User: The target is a DUF4440 domain-containing protein from Sphingomonadales, possibly just one domain of it, and the binder is a nanobody.

Target: MTQRAEIIASEERLRSAMLARDIAALDALLCDDALFIDQNGAQISKAADLAMHRSGRLEIASLDYAPDMLVRCYGEAAATCVTAEIRGTFDGAAFSGRFVYSRVWTRGPNGWRVAQAHCSAVPATG

Starting nanobody: EVQLVESGGGLVQAGGSLRLSCVASGIDSETSFLAWYRQPPGNERDWVATIMRLLTIEADSVKGRFTVSRDNAKNTLYLQMNSLEPEDTATYYCWDLASDIWGQGTLVTVSS

The two are predicted to dock like this:
């Protein structure tokens, strides 16, 4: 399997883990020192991210990626960029949005893990 | 110990704007998520907006009108509220996921 194909499969595992609120899978797919930067420049740790998912307050109903995910491979590292349409609820209140995700993946002993991620919101309808 | 202090509420006419602040102390920035909730008079506390991993989300009822942001250097969460409607009248609360602590609230009244 090509490295590009491995990264695409890892992105799919991450997407599925978020939809299923699979904390063990999320933990396995994130570096322990993973750094998340939101659309406002706020830095969010792996521990904080897992705590939100573990709380059960966030439910992701759909997480749909555009077909043109960019993947760039650099041996032990890779970068991805993908646009996602997200719908869900937080404490029962509905939300939706469109976002561009940029992620850096590194190869670990048990597969690829996210080392850093950043997102920016985009208008859903111009 | 964790303390959250909201400010910026007040009386505003429909169509107006307000900016709320929540100053947090005693939180661990590595594990903190802060969110805005509101409690309309005589009603339950409802989620308004949150900053979480890789996205900022707002309830659909306020999307396009309210914007949440955070200044990590100041441990401050903001809520920019535009195009306010009488239905937005509520006490607005800040909440910290890690400690499950709430602030005292700040009252926003939107007149017709």
């Amino acid at each position: 399997m090509t490295q590009r194909a491995e990264i695409i499969a890892s992105e799919e595992r991450l997407r599925s883990a978020m939809l299923a609120r699979d904390i063990a899978a999320l933990d396995a797919l994130l570096c322990d020192d993973a750094l998340f930067i939101d659309q406002n420049g706020a830095q969010i740790s792996k521990a904080a991210d897992l705590a939100m998912h573990r709380s059960g307050r966030l439910e992701i109903a759909s997480l749909d990626y555009a077909p043109d995910m960019l993947v760039r491979c650099y041996g032990e590292a890779a970068a991805t960029c993908v646009t996602a349409e997200i719908r869900g609820t937080f404490d029962g209140a509905a939300f939706s949005g469109r976002f561009v995700y940029s992620r850096v993946w590194t190869r670990g002993p048990n597969g690829w893990r996210v080392a850093q991620a950043h997102c920016s919101a985009v208008p859903a309808t111009g | 110990e964790v303390q959250l202090v909201e400010s910026g509420g007040g009386l505003v006419q429909a169509g107006g704007s307000l900016r709320l602040s929540c100053v947090a102390s005693g939180i661990d920035s590595e594990t903190s998520f802060l969110a805005w909730y509101r409690q309309p008079p005589g009603n339950e506390r409802d989620w308004v907006a949150t900053i979480m991993r890789l996205l900022t989300i707002e309830a659909d009822s306020v999307k396009g009108r309210f914007t949440v942001s955070r200044d990590n250097a100041k441990n401050t969460l903001y809520l920019q509220m535009n195009s306010l409607e009488p239905e937005d009248t509520a006490t607005y609360y800040c909440w910290d996921l890690a400690s499950d602590i709430w602030g005292q609230g700040t009252l926003v009244t939107v007149s017709s």

What is the site like?

Model: It spans strands bearing hydrophobic residues such as F36, F95, F99 and Y101, and a helix carrying D49 and M52. The nanobody meets it mainly through CDR2 and nearby framework. Numbering runs sequentially along each chain, without an antibody scheme. However plausible they look, all the structures and binding effects here are predictions, not measurements.

User: Is the binder replacement T56->P, in CDR2, predicted to strengthen or weaken binding?

Model: It is predicted to strengthen it. Threonine touches and hydrogen-bonds to target Q39, whereas proline rests against target F99. A nonpolar ring suits that aromatic neighbor and may also stiffen the loop. P56 is carried forward.

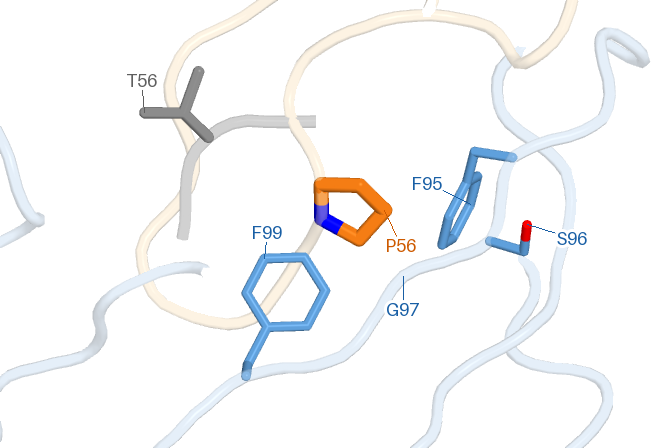
T56->P near target F95 and F99, with the old side chain gray, the new one orange and target residues blue. In every panel, a dashed line is a polar contact in that particular model; the text goes by what most predictions agree on, which may be fewer bonds.

User: Does I51->W with P56->V, both in CDR2, retain, exceed or fall short of the binding of the best design so far?

Model: It is predicted to fall short. Binder I51 and P56 lie against target D38 and F99 respectively, but the variant cannot be placed reliably, so its contacts are unknown. Tryptophan may be too bulky, though neither replacement can be blamed individually.

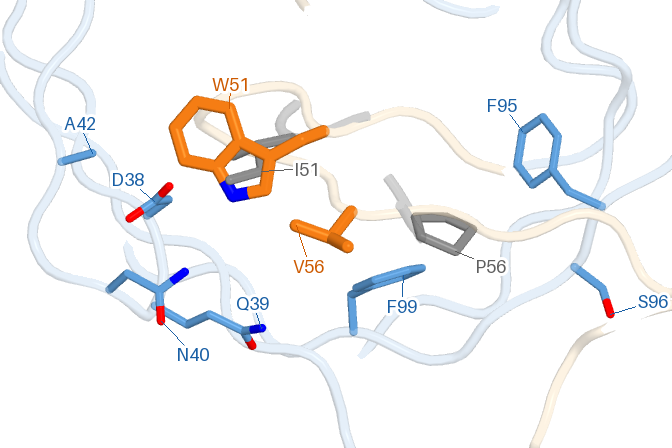
I51->W and P56->V near target D38, Q39 and F99.

User: What would you expect E30->Y, in CDR1, to do to binding?

Model: Probably nothing, by the predictions. A hydrogen bond between the backbones of binder E30 and target S45 gives way to tyrosine leaning on target Q43, apparently an even trade.

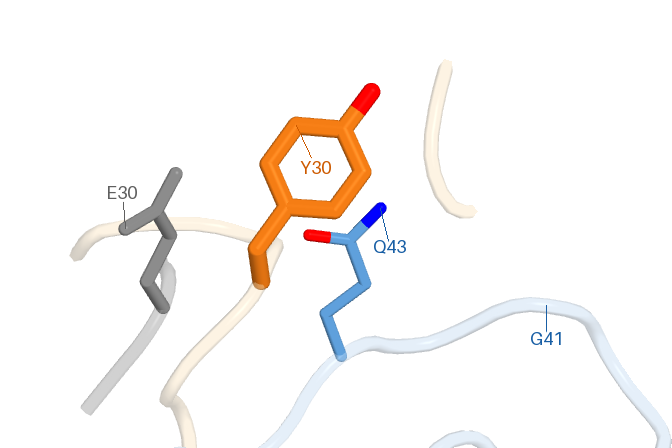
E30->Y beside target G41 and Q43.

User: Where does L54->N, in CDR2, stand relative to the best design so far?

Model: Level with it in predicted binding. Leucine touches target Y101, while asparagine settles against target F36 and C119 and hydrogen-bonds to the backbone of I37, D38 and A117. Those bonds may only repay the cost of taking an amide out of water.

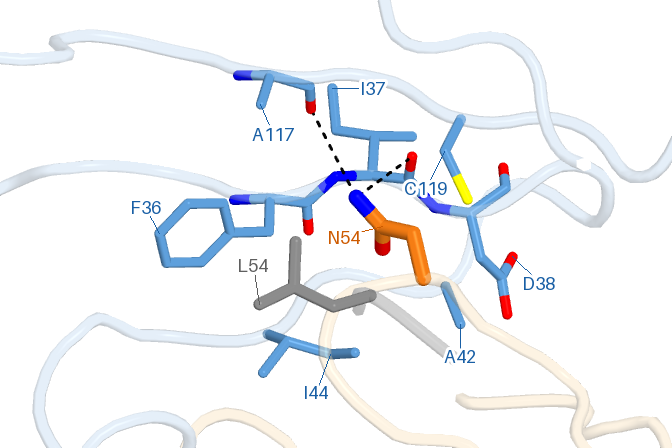
L54->N among target F36, I37, D38 and A117.

User: Is E30->D in CDR1, with L54->P in CDR2, predicted to strengthen or weaken binding?

Model: Neither; predicted binding stays about the same. Aspartate keeps a backbone hydrogen bond to target S45, and proline takes over leucine's contact with target Y101. Both old roles are still filled, which may explain the tie.

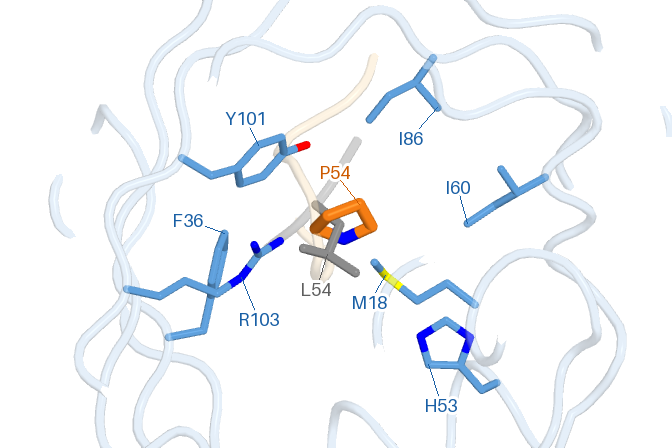
L54->P near target F36, I86 and Y101.

User: Does F33->L, in CDR1, retain, exceed or fall short of the best design so far?

Model: It retains the predicted binding. Leucine meets target M52, as phenylalanine does, and also A48. This helical patch seems not to need an aromatic ring.

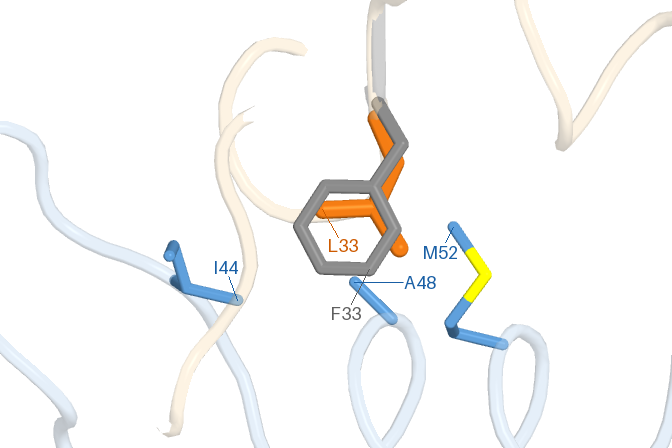
F33->L facing target I44, A48 and M52.

User: What do you expect from L55->V, in CDR2?

Model: Probably no change in modelled binding. Leucine touches target I86, while the shorter valine touches F99 and C119 instead, exchanging one hydrophobic contact for others.

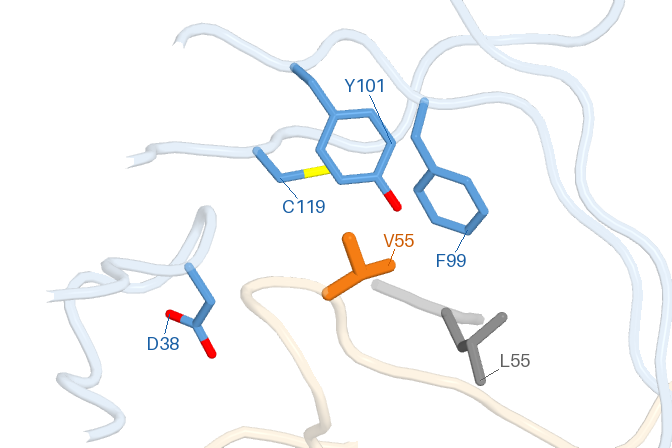
L55->V near target F99, Y101 and C119.

User: Where does F33->Y stand?

Model: It is predicted to be level with the best design so far. Tyrosine keeps the contact with target M52 and adds I44 and A48. Its hydroxyl finds no hydrogen-bond partner on the target, and the wider contact brings no evident gain.

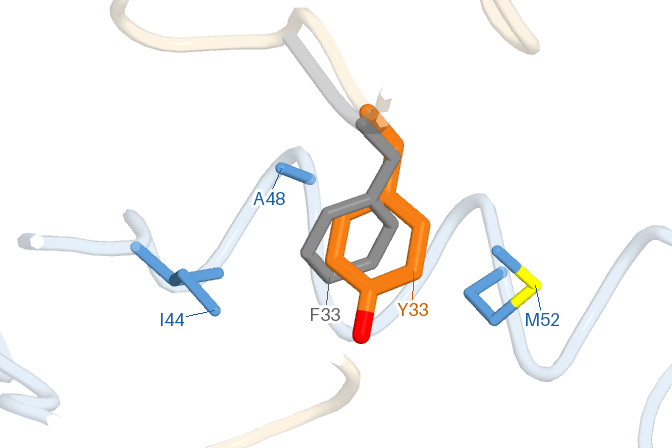
F33->Y beside target I44, A48 and M52.

User: Is T31->V with F33->L, both in CDR1, predicted to strengthen or weaken binding?

Model: Neither, as computed. Threonine and valine alike only graze the target around S45 and A48, and leucine again covers A48 and M52. Binder position 31 is probably too peripheral for this swap to matter.

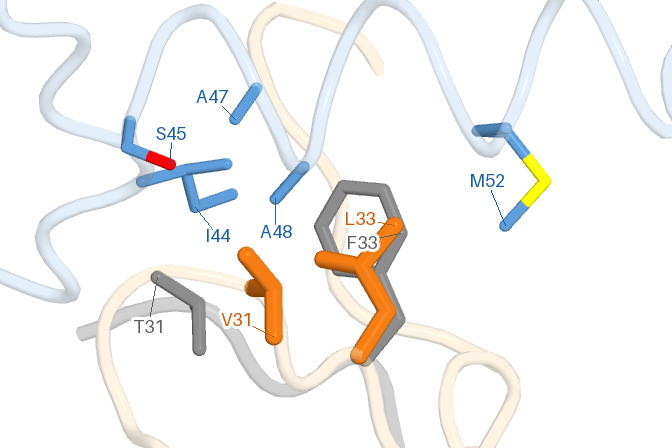
T31->V and F33->L near target S45, A48 and M52.

User: Does R53->S with L54->G, both in CDR2, retain, exceed or fall short of the best design so far?

Model: It exceeds it in predicted binding, by a wide margin. Arginine's salt bridge to target D49 becomes a serine hydrogen bond, and serine also sits against target F36. Glycine gives up leucine's contact with target Y101 and merely brushes the F36 to Q39 stretch.

Shedding bulk may let the loop seat better, and it removes a positive charge that lies near target R103 in the starting model. The credit cannot be divided, and both replacements are carried forward.

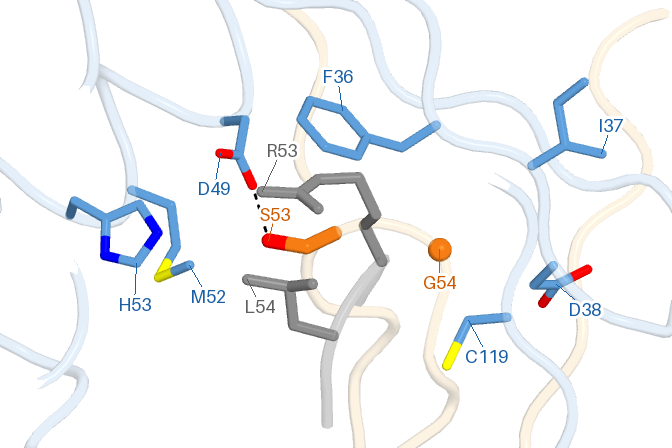
R53->S and L54->G near target F36, D38 and D49.

User: What would you expect E30->D to do on its own?

Model: Probably nothing, according to the model. Both acids hydrogen-bond to target S45 through their backbone, which a shorter side chain need not disturb.

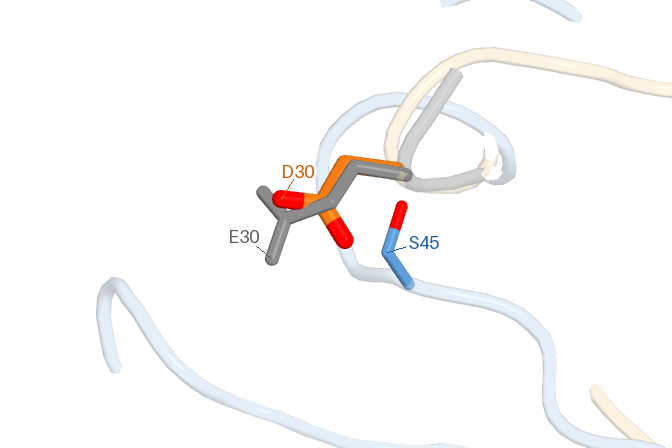
E30->D next to target S45.

User: Where does I51->V, in CDR2, stand relative to the best design so far?

Model: Behind it in predicted binding. Isoleucine presses against target D38, while valine, a carbon shorter, hardly reaches it. The loss suggests that a close fit matters here.

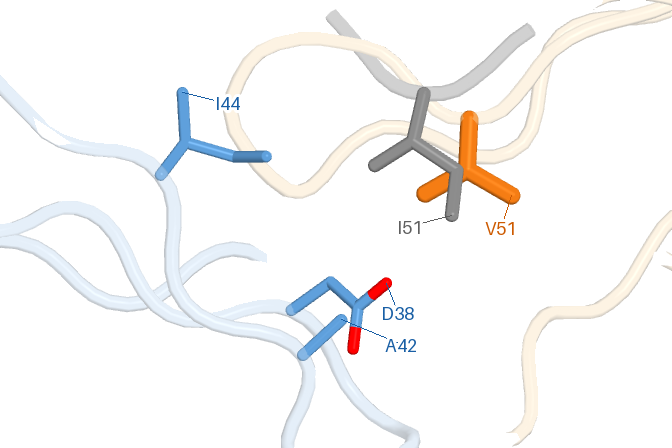
I51->V near target D38, A42 and I44.

User: Is S53->G predicted to strengthen or weaken binding?

Model: It is predicted to weaken it. Glycine loses serine's hydrogen bond to target D49 and most of its contact with F36, offering nothing in return. Binder P56 also loses touch with target D38, so the loop may sit less snugly.

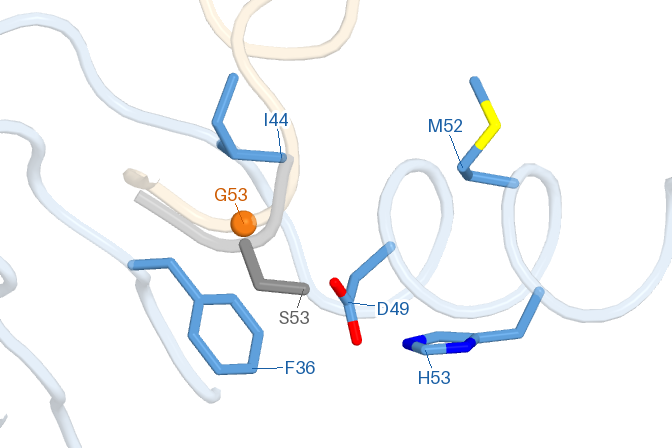
S53->G near target F36, I44 and D49.

User: Does E30->D with S53->A retain, exceed or fall short of the best design so far?

Model: It falls far short in the prediction. Aspartate keeps the backbone bond to target S45, but alanine has no hydroxyl for target D49 and only skims F36. Since E30->D alone makes no appreciable difference, alanine is the likely cause.

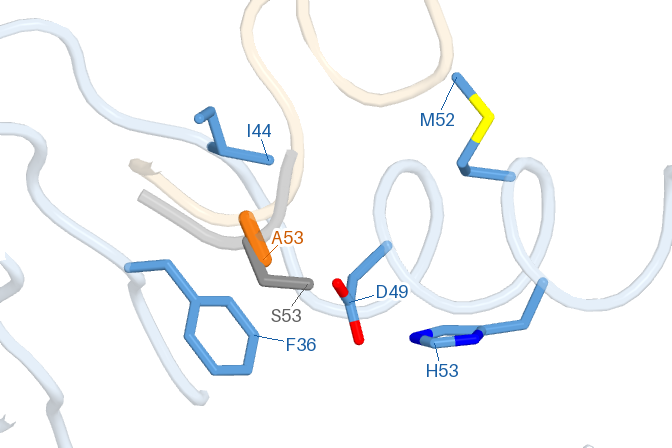
S53->A near target F36, D49 and M52.

User: What do you expect S53->T to do?

Model: Probably weaken binding, and the computed drop is large. Like serine, threonine touches target F36 and hydrogen-bonds to D49, so its own contacts do not explain this. Its branching methyl may crowd the loop, since binder M52 loses contact with target M52.

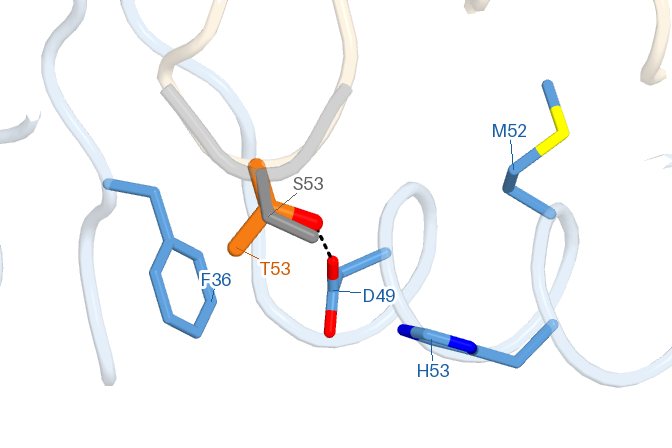
S53->T beside target F36, D49 and M52.

User: Where does L55->M stand?

Model: Ahead of the best design so far in predicted binding. Leucine now touches target F99 and C119; methionine keeps both and reaches I86 and Y101 too. Binder P56 and I57 also come to rest on target F99. A longer, flexible chain seems to fill this hydrophobic patch more fully, and M55 is carried forward.

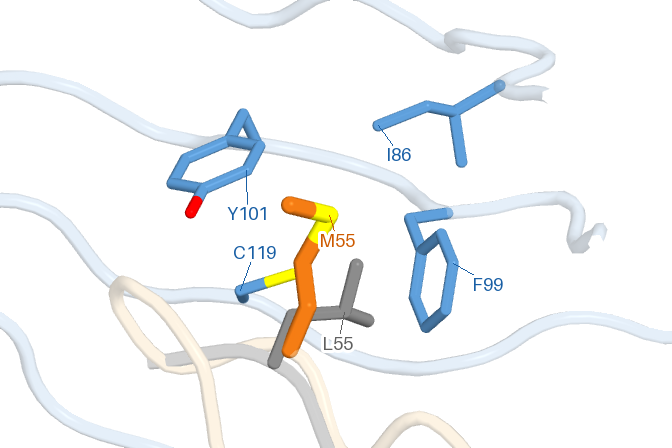
L55->M among target I86, F99, Y101 and C119.

User: Is G54->D predicted to strengthen or weaken binding?

Model: It is predicted to weaken it. Where glycine makes only glancing contact, aspartate pushes against target F36, I37, D38 and C119, and the backbone bond from binder S53 to target Y101 disappears. Enclosing a negative charge beside another acid is probably costly.

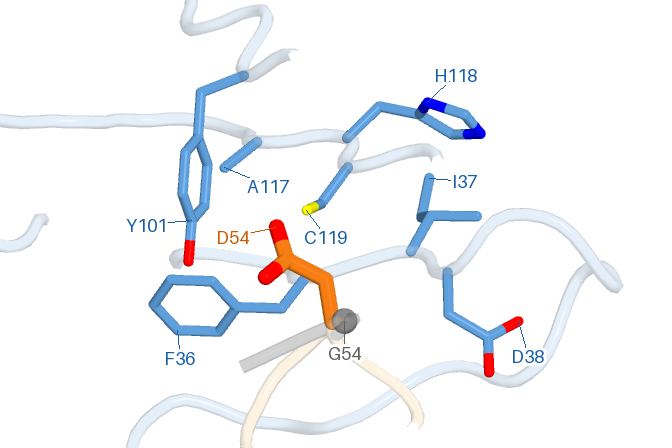
G54->D near target F36, I37, D38 and C119.

User: Does S53->M retain, exceed or fall short of the best design so far?

Model: It is predicted to retain the binding. Methionine gives up serine's contacts with target D49 and F36, but keeps the backbone bond to Y101 and extends to target H53, L58 and I86. That largely hydrophobic packing may compensate in a way that glycine, alanine and threonine are too short to manage.

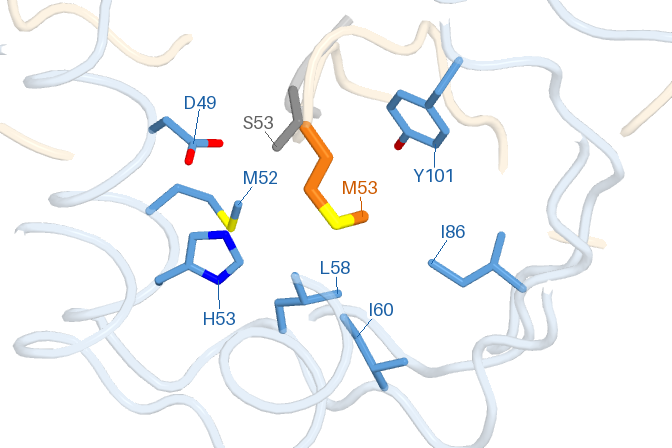
S53->M near target D49, H53, L58 and I86.

User: What would you expect F33->V to do?

Model: Probably nothing to predicted binding. Phenylalanine now touches target M52 and F90, and valine keeps M52 while trading F90 for A48. A modest hydrophobic side chain appears to be enough.

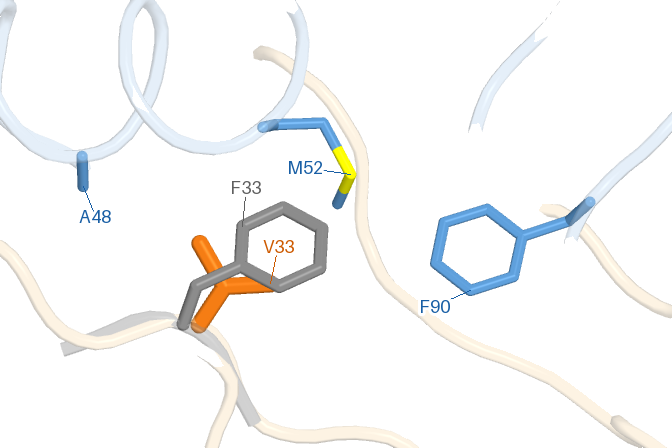
F33->V near target A48, M52 and F90.

User: Which design comes out best overall?

Model: The one from the L55->M round, carrying R53->S, L54->G, L55->M and T56->P, all in CDR2. It is predicted to bind far better than the starting nanobody, and its modelled interface is confident.

Final nanobody: EVQLVESGGGLVQAGGSLRLSCVASGIDSETSFLAWYRQPPGNERDWVATIMSGMPIEADSVKGRFTVSRDNAKNTLYLQMNSLEPEDTATYYCWDLASDIWGQGTLVTVSS

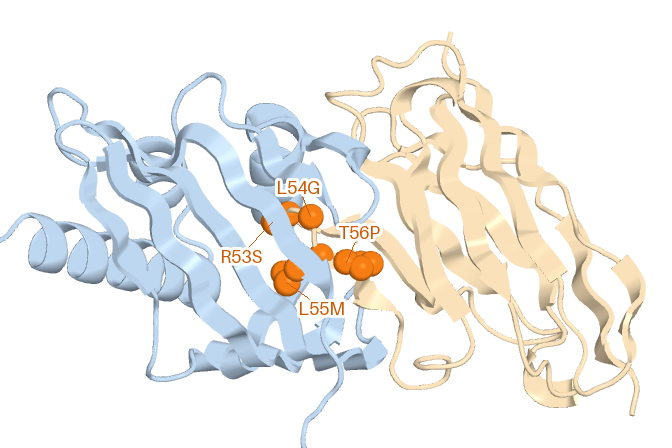
The final complex, with the target pale blue, the binder pale orange and side chains that differ from the start as orange spheres.

User: So what does this target want from a binder?

Model: The predictions favor a CDR2 that is compact at positions 53 and 54 and hydrophobic just beyond them. Serine at 53 bonds to target D49, although methionine does about as well through different contacts. Glycine at 54, partnered with that serine, lies close to the target strand around D38. Methionine at 55 spans target I86, F99, Y101 and C119, proline at 56 rests on F99, and isoleucine is preferred to valine at 51.

Other binder residues support the modelled interface but are never varied in these rounds. W47 and I57 lie on the aromatic surface around target F95, Y37 hydrogen-bonds to target R57 and D91, and D60 and K63 bond to the strand at target S96. CDR1 is more forgiving: position 33 accepts hydrophobic side chains from valine to tyrosine, and the replacements at 30 and 31 change little.

The predictions argue against glycine, alanine or threonine in place of binder S53, aspartate at 54, valine at 51, and tryptophan at 51 combined with valine at 56. Extra contacts alone do not ensure a gain; the favored side chains suit both the space and the chemistry around them.